# Designing a minibinder against a cysteine methyltransferase

The target is a cysteine methyltransferase from Actinomycetota, possibly just one domain of it. The site consists mostly of loops, with a short helical stretch, and mixes nonpolar side chains with charged ones.

Target sequence: MADDARARRILDGVRAIPEGFVRTYGDLDPAAPRLVGRVLAGCPADVPWHRVVRADGALTQADRQAALLRADGVPLTAVGRVDLAAARLPLPPGEHLG

Starting binder, 94 residues: QDSDSPIIYYDEDSGQLVVKGIDPDDDYAGVIKYDPSTNTVTYYDDASKKIITQTATKDGDIYYFTSTEHDTGKVREAAQDKNGKVLSAKIYKN

Predicted structure:
Amino acid sequence: MADDARARRILDGVRAIPEGFVRTYGDLDPAAPRLVGRVLAGCPADVPWHRVVRADGALTQADRQAALLRADGVPLTAVGRVDLAAARLPLPPGEHLG
Amino acid sequence: QDSDSPIIYYDEDSGQLVVKGIDPDDDYAGVIKYDPSTNTVTYYDDASKKIITQTATKDGDIYYFTSTEHDTGKVREAAQDKNGKVLSAKIYKN
């Protein structure tokens, strides 16, 4: 019950990431970023999983994810990480990692 | 040695733009300018070699965010409600 609702919240959060922006795994669920990874591994095809990146901007799906992000207009560094300074969607008030 | 980009959010109590890990009275690596009257930070991101200006403002329950890359003029805008739901977003170049 709670895990199903939590998975739905994670997917809804990912669907809400607009083109040209990213969030990190911790942005989507600060208490359980590994759960975010598991949820995205099995996610429906319409979920823009490519807009979720590691806290240092690294990509889990390398070339495929980079191509999708570039098509979105997301800048990547020379080493293939997302430029989080430019593209990370802000957290809402009171929702930040401790 | 991992580098993190700033996490930008509005502090609910002060209504101010807050960048995680920055004390406004301390040197933060890469911060060039912080203007609290407009809630605007300009900083140099050493990893990307870009100068970035970011502004966050609040109008009622709507939170507006802008991020501008100085070298390209590319602007990212988002409007979000108090829960972080995106109400609008766009990318454009000045």

All structures and binding outcomes here are computed, not measured. Each trial modifies the baseline, the best design so far, and is compared with it. Residues belong to the binder unless identified as the target's.

## Trial 1

Quick check on aspartate in place of Tyr9, methionine in place of Arg76 and leucine in place of Glu77: predicted gain, loss or wash?

Prediction: Loss, with no reliable pose. On strand 7, Arg76 hydrogen-bonds to the backbone of target Gly20 and Gly73, which methionine's side chain cannot do. Strand 1 also gives up the Tyr9 ring that rests on target His96, while Glu77 only grazes the target.

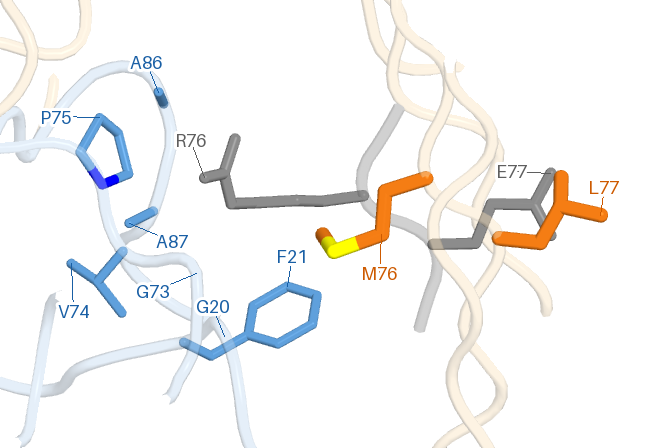
Methionine 76 and leucine 77 overlaid on the earlier pose near target Gly20, Phe21 and Gly73, with old side chains gray, new ones orange and target residues blue. These views use one predicted model apiece and draw its polar contacts as dashes; the text counts only contacts that most of the models share.

## Trial 2

With valine in place of Tyr43, isoleucine in place of Gln54 and phenylalanine in place of Gln80, is modelled binding more or less avid?

Prediction: About equally avid. Strands 4 and 5 lose their hydrogen bonds to target Ala85, but Ile54 packs against it, and Phe80 on strand 7 covers target Leu89 and Pro90. Nonpolar contact may offset the lost bonds.

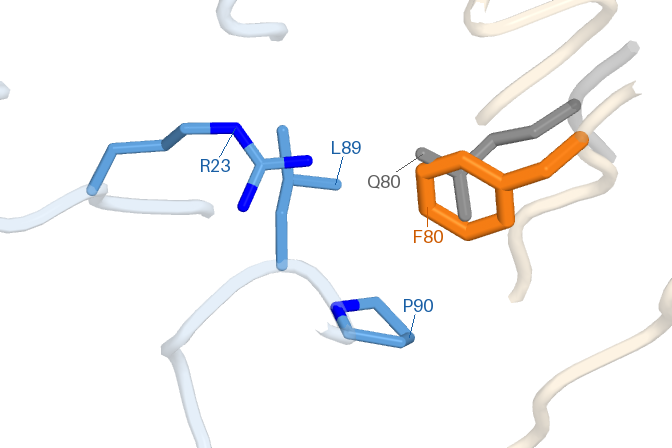
Phenylalanine 80 with target Leu89 and Pro90.

## Trial 3

Do proline in place of Ala78 and arginine in place of Asn83 disrupt the predicted association?

Prediction: Yes, and the placement becomes uncertain. Ala78 lies against target Phe21, and proline, lacking a backbone NH, could distort strand 7 there. Loop residue Asn83 only skims target Pro92.

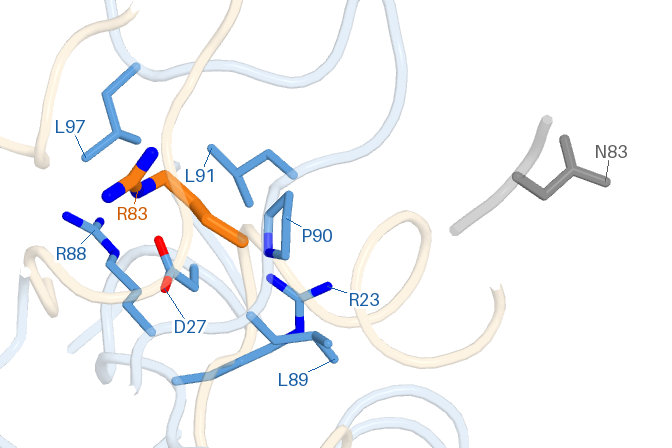
Arginine 83 overlaid on the earlier pose near target Arg23, Asp27 and Leu91.

## Trial 4

Would phenylalanine in place of Asp2 and glutamate in place of Asp4 make predicted binding worse or better?

Prediction: Neither, to any clear degree. These N-terminal loop positions make no lasting target contact before or after.

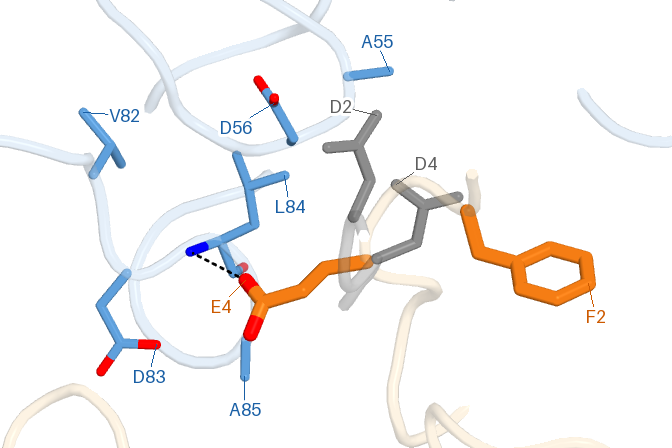
Phenylalanine 2 and glutamate 4 with target Ala55, Asp56 and Leu84.

## Trial 5

How does the model fare with serine in place of Lys82 and glutamine in place of Val86?

Prediction: It fares worse, without a dependable pose. Both sit in a loop, where Lys82 is peripheral but Val86 meets target Pro18 and Leu89. A polar amide probably suits that greasy patch poorly.

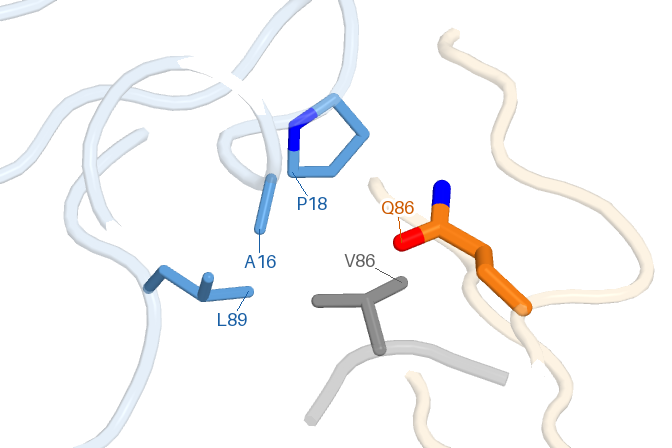
Glutamine 86 overlaid on the earlier pose near target Pro18 and Leu89.

## Trial 6

Is modelled binding tighter with glutamate in place of Ala47 and phenylalanine in place of Ile52?

Prediction: Yes, tighter, and this becomes the baseline. On strand 5, Ile52 hardly reaches target Ala86, whereas the larger Phe52 spreads across target Asp83, Ala85 and Ala86. Loop residue Glu47 makes no stable contact, so the ring is the likelier contributor. An unfavorable approach between Asp45 and target Asp83 also disappears.

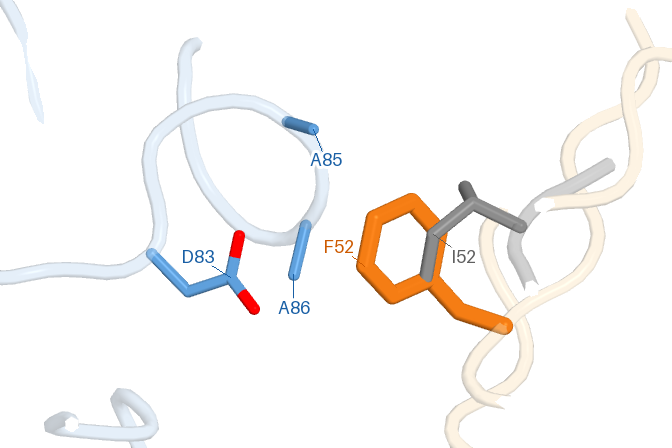
Phenylalanine 52 with target Asp83, Ala85 and Ala86.

## Trial 7

Threonine in place of Phe65, glycine in place of Ser67 and methionine in place of Glu77: predicted gain, loss or wash?

Prediction: A large loss, leaving no trustworthy pose. Strand 6 gives up both the ring lying against target Phe21 and Pro90 and the hydroxyl bonded to the backbone of target Ala86. Either could matter, while Glu77 has little contact to lose.

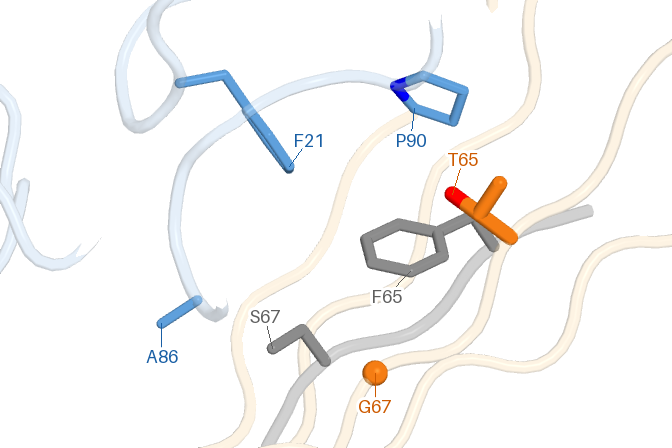
Threonine 65 and glycine 67 with target Phe21, Ala86 and Pro90.

## Trial 8

Is predicted binding more or less avid with methionine in place of Lys20, tyrosine in place of Arg76 and alanine in place of Lys82?

Prediction: Far less avid, and no convincing complex forms. Tyrosine probably cannot reproduce arginine's reach to two backbone sites on the target. Lys20 on strand 2, which touches target Gly98, and the peripheral Lys82 go too, so the cause is not isolated.

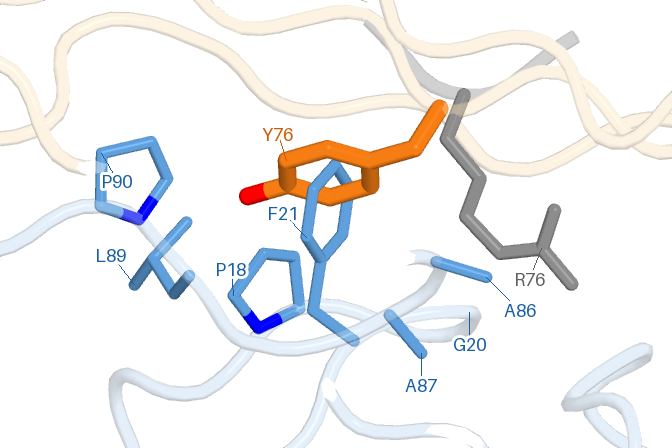
Tyrosine 76 overlaid on the earlier pose near target Gly20 and Phe21.

## Trial 9

Do arginine in place of Lys20, phenylalanine in place of Tyr43 and lysine in place of Gln80 disrupt the modelled association?

Prediction: Yes, severely, with no settled pose. Gln80 touches target Leu89 and hydrogen-bonds to target Pro90. Lysine brings positive charge to this nonpolar spot near target Arg23, a plausible penalty. The other swaps are conservative, though both alter contacting residues.

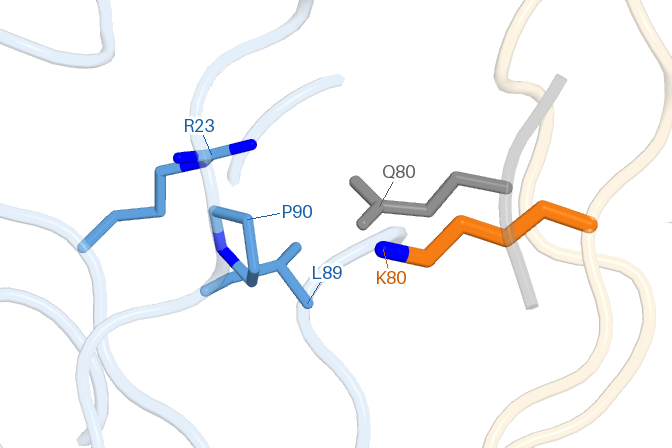
Lysine 80 overlaid on the earlier pose near target Arg23, Leu89 and Pro90.

## Trial 10

Would glycine in place of Tyr10, aspartate in place of Glu77 and asparagine in place of Val86 make predicted binding worse or better?

Prediction: Much worse, with the pose in doubt. Glycine strips strand 1 of a ring resting on target Pro90 and Pro93, and position 86 again turns polar. Both probably cost more than shortening the marginal Glu77.

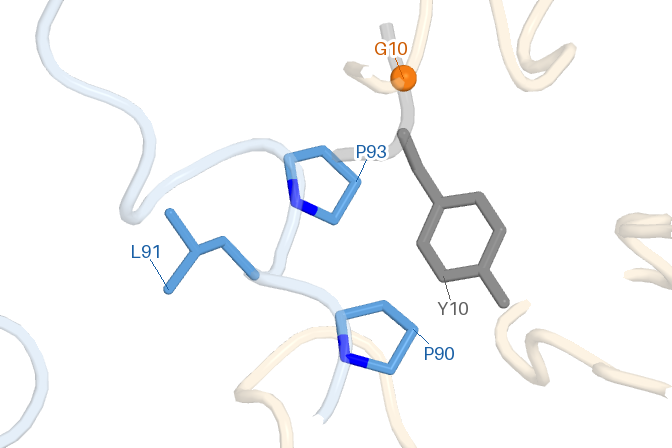
Glycine 10 overlaid on the earlier pose near target Pro90, Leu91 and Pro93.

## Trial 11

How does the model fare with glutamate in place of Asp2 and aspartate in place of Glu69?

Prediction: It fares worse. Glu69 on strand 6 leans on target Pro75, and the shorter aspartate loses that contact. This is the likelier cause, since position 2 stays unengaged.

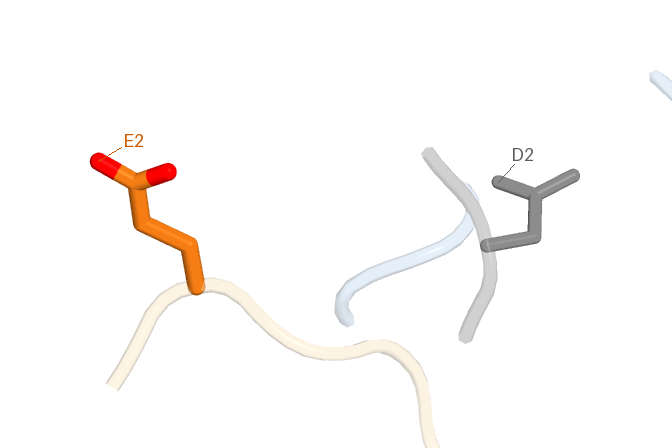
Glutamate 2, with the old binder overlaid on the new pose and no target residue close enough to draw.

## Trial 12

Is modelled binding tighter with asparagine in place of Ser67 and valine in place of Ala78?

Prediction: Yes, far tighter, making this the baseline. Val78 keeps alanine's contact with target Phe21 and adds target Pro90, plausibly filling a nonpolar gap with a side chain well suited to strands. Asn67 loses serine's hydrogen bond to target Ala86, while Pro6 gains contact with target Leu84 and Ala85. Neither swap is tested alone.

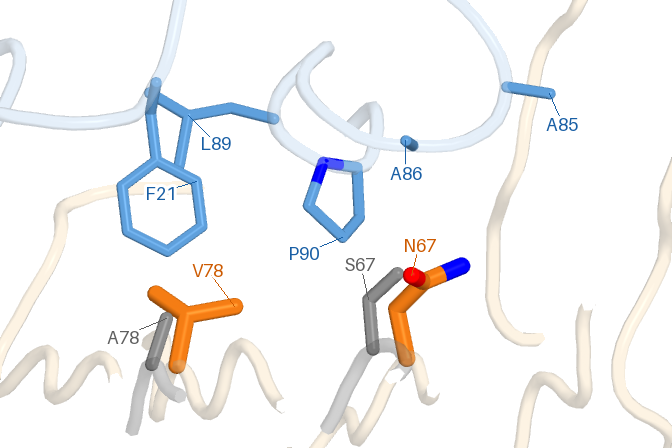
Valine 78 and asparagine 67 with target Phe21, Ala86 and Pro90.

## Trial 13

Lysine in place of Phe65 and glycine in place of Asn67: predicted gain, loss or wash?

Prediction: A large loss, with no credible pose. A charged chain replaces the ring on target Pro90. Asn67 makes little contact, but glycine may loosen strand 6. As in trial 7, the two effects cannot be separated.

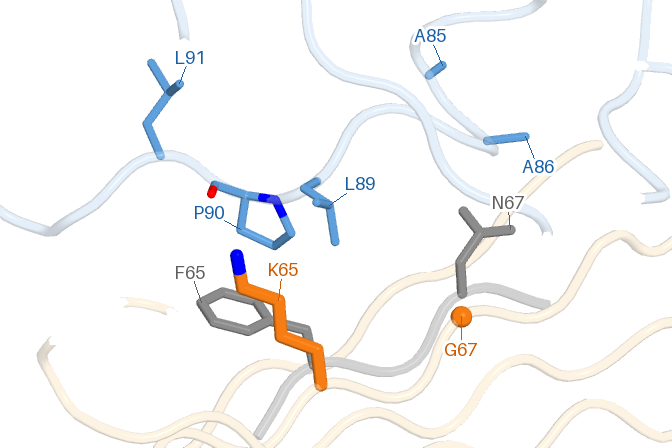
Lysine 65 and glycine 67 overlaid on the earlier pose near target Ala85, Ala86 and Pro90.

## Trial 14

Is predicted binding more or less avid with isoleucine in place of Tyr9 and proline in place of Glu69?

Prediction: Less avid. Position 9 shifts from target Leu91 to target His96, and Pro69 loses a faint contact with target Pro75. The backbone hydrogen bond between Ile8 and target Leu91 also breaks, suggesting that strand 1 sits less well.

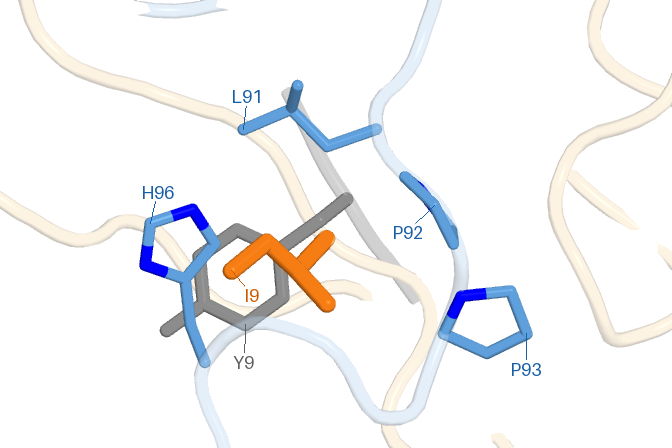
Isoleucine 9 with target Leu91 and His96.

## Trial 15

Do leucine in place of Ile8, methionine in place of Lys74 and valine in place of Glu77 disrupt the modelled association?

Prediction: Yes, it weakens. Leu8 keeps the backbone bond but packs on target Pro90 instead of target Ala85. On strand 7, Met74 loses lysine's hydrogen bond to target Gly73, and Val77 remains marginal. Bonds from Ser5 and Gly84 vanish too, so lost polar anchoring may be responsible.

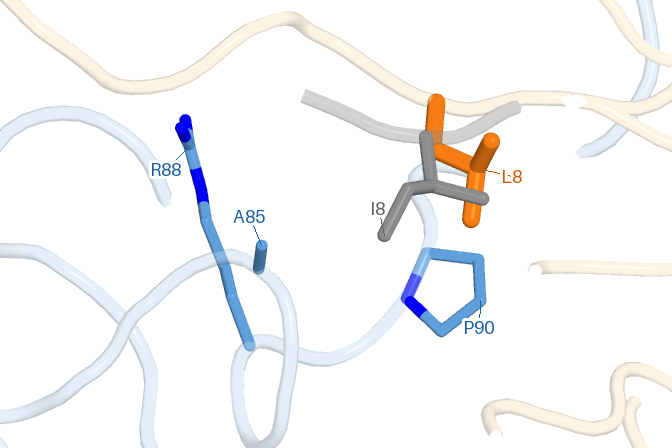
Leucine 8 with target Ala85, Arg88 and Pro90.

## Trial 16

Would leucine in place of Ile8, glutamate in place of Gln54 and aspartate in place of Glu69 make predicted binding worse or better?

Prediction: Worse. Leu8 shifts as before, and Asp69 falls out of contact. Glu54 loses glutamine's hydrogen bond to the backbone of target Ala85, as a carboxylate cannot donate one. Asn67 picks up a bond there, evidently without compensating for the combined changes.

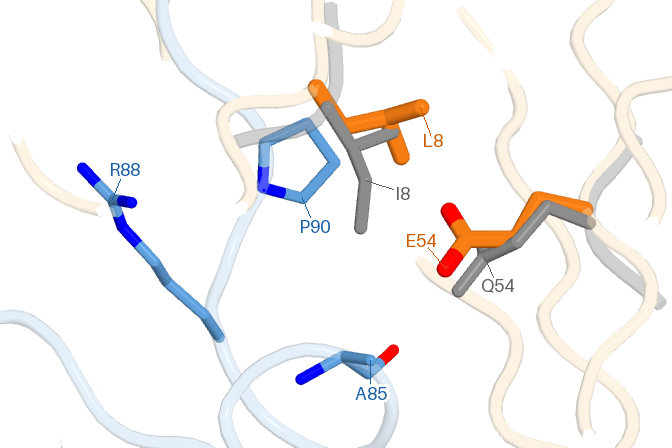
Leucine 8 and glutamate 54 with target Ala85, Arg88 and Pro90.

## Trial 17

How does the model fare with methionine in place of Arg76 and tryptophan in place of Val78?

Prediction: It fares far worse, finding no reliable pose. Methionine removes arginine's hydrogen-bonding group, and tryptophan may be too bulky for the space beside target Phe21 and Pro90.

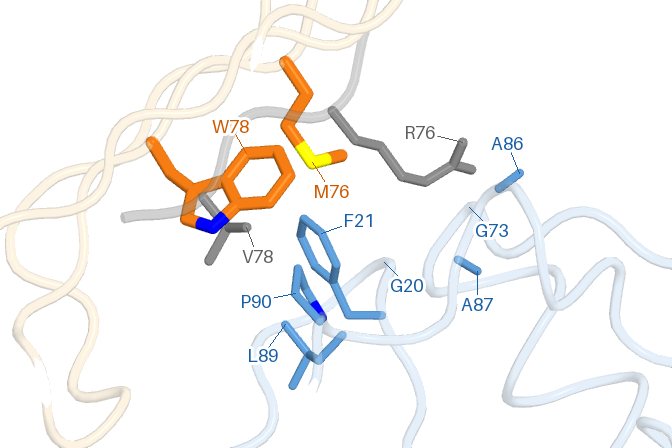
Methionine 76 and tryptophan 78 overlaid on the earlier pose near target Gly20, Phe21, Gly73 and Pro90.

## Trial 18

Is modelled binding tighter with isoleucine in place of Pro6, methionine in place of Gln80 and aspartate in place of Asn83?

Prediction: Yes, tighter, and these swaps join the baseline. Ile6 keeps contact with target Ala85 and its backbone bond to target Arg88, and may suit strand 1 better than proline. Met80 gives up a hydrogen bond but still packs on target Pro90, while Asp83 stays peripheral. Asn67 bonds to target Ala85, but Arg76 loses its bond to target Gly20, so the contacts leave the gain partly unexplained.

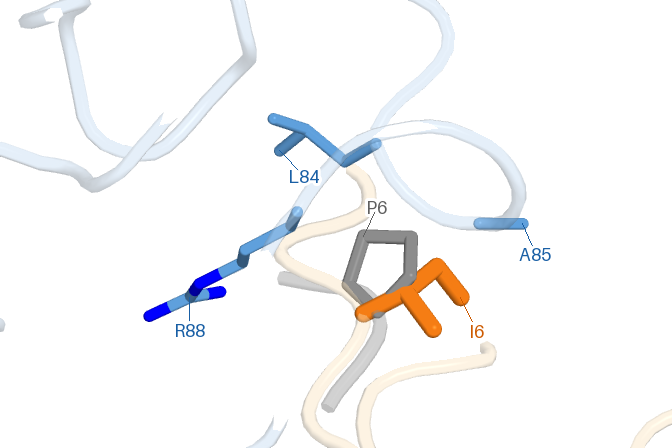
Isoleucine 6 with target Leu84, Ala85 and Arg88.

## Trial 19

Asparagine in place of Gly21, lysine in place of Ser37 and isoleucine in place of Gln54: predicted gain, loss or wash?

Prediction: Gain, and the swaps are kept. Asn21 on strand 2 and Lys37 in a loop make no steady target contact, and Ile54 drops glutamine's faint touch on target Ala85. The contacts do not explain this result.

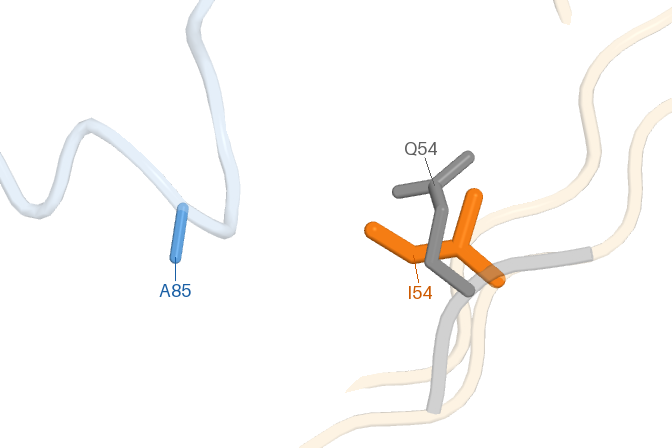
Isoleucine 54 with target Ala85.

## What the predictions favor

The best design carries the swaps from trials 6, 12, 18 and 19. It has a confidently modelled interface and is predicted to bind far better than the start.

Final binder: QDSDSIIIYYDEDSGQLVVKNIDPDDDYAGVIKYDPKTNTVTYYDDESKKIFTITATKDGDIYYFTNTEHDTGKVREVAMDKDGKVLSAKIYKN

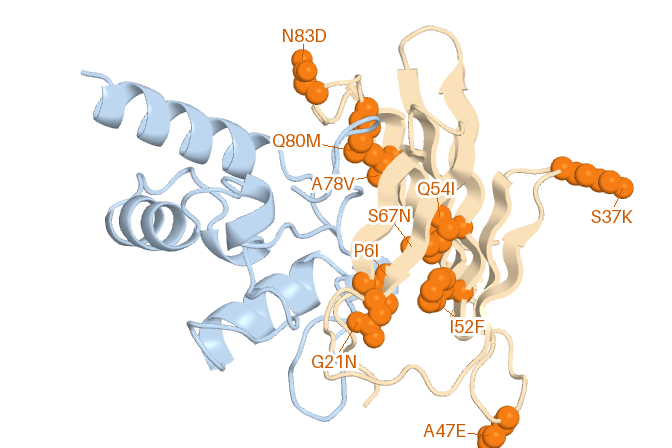
The final complex, with the target pale blue, the binder pale orange and side chains that differ from the start as orange spheres.

The predictions favor nonpolar cover for target Pro18, Phe21, Leu89 and Pro90, supplied by Phe65, a modestly sized Val78, Met80 and Val86. They also favor an aromatic ring at position 52 against target Ala85.

The polar anchors mostly involve backbone. Arg76 bonds to target Gly20 and Gly73, and Asn67 to target Ala85. Strand 1 pairs with the target's C-terminal loop, Ile8 with target Leu91 and Tyr10 with target Gly94.

Most swaps come in groups, so the cautions are inferences. The predictions argue against replacing Arg76, putting polar or charged side chains at 65 or 86, and using proline or tryptophan at 78. Lysine at 80, leucine at 8, aspartate or proline at 69, and glycine at 10 or 67 also appear only in designs predicted to bind less well.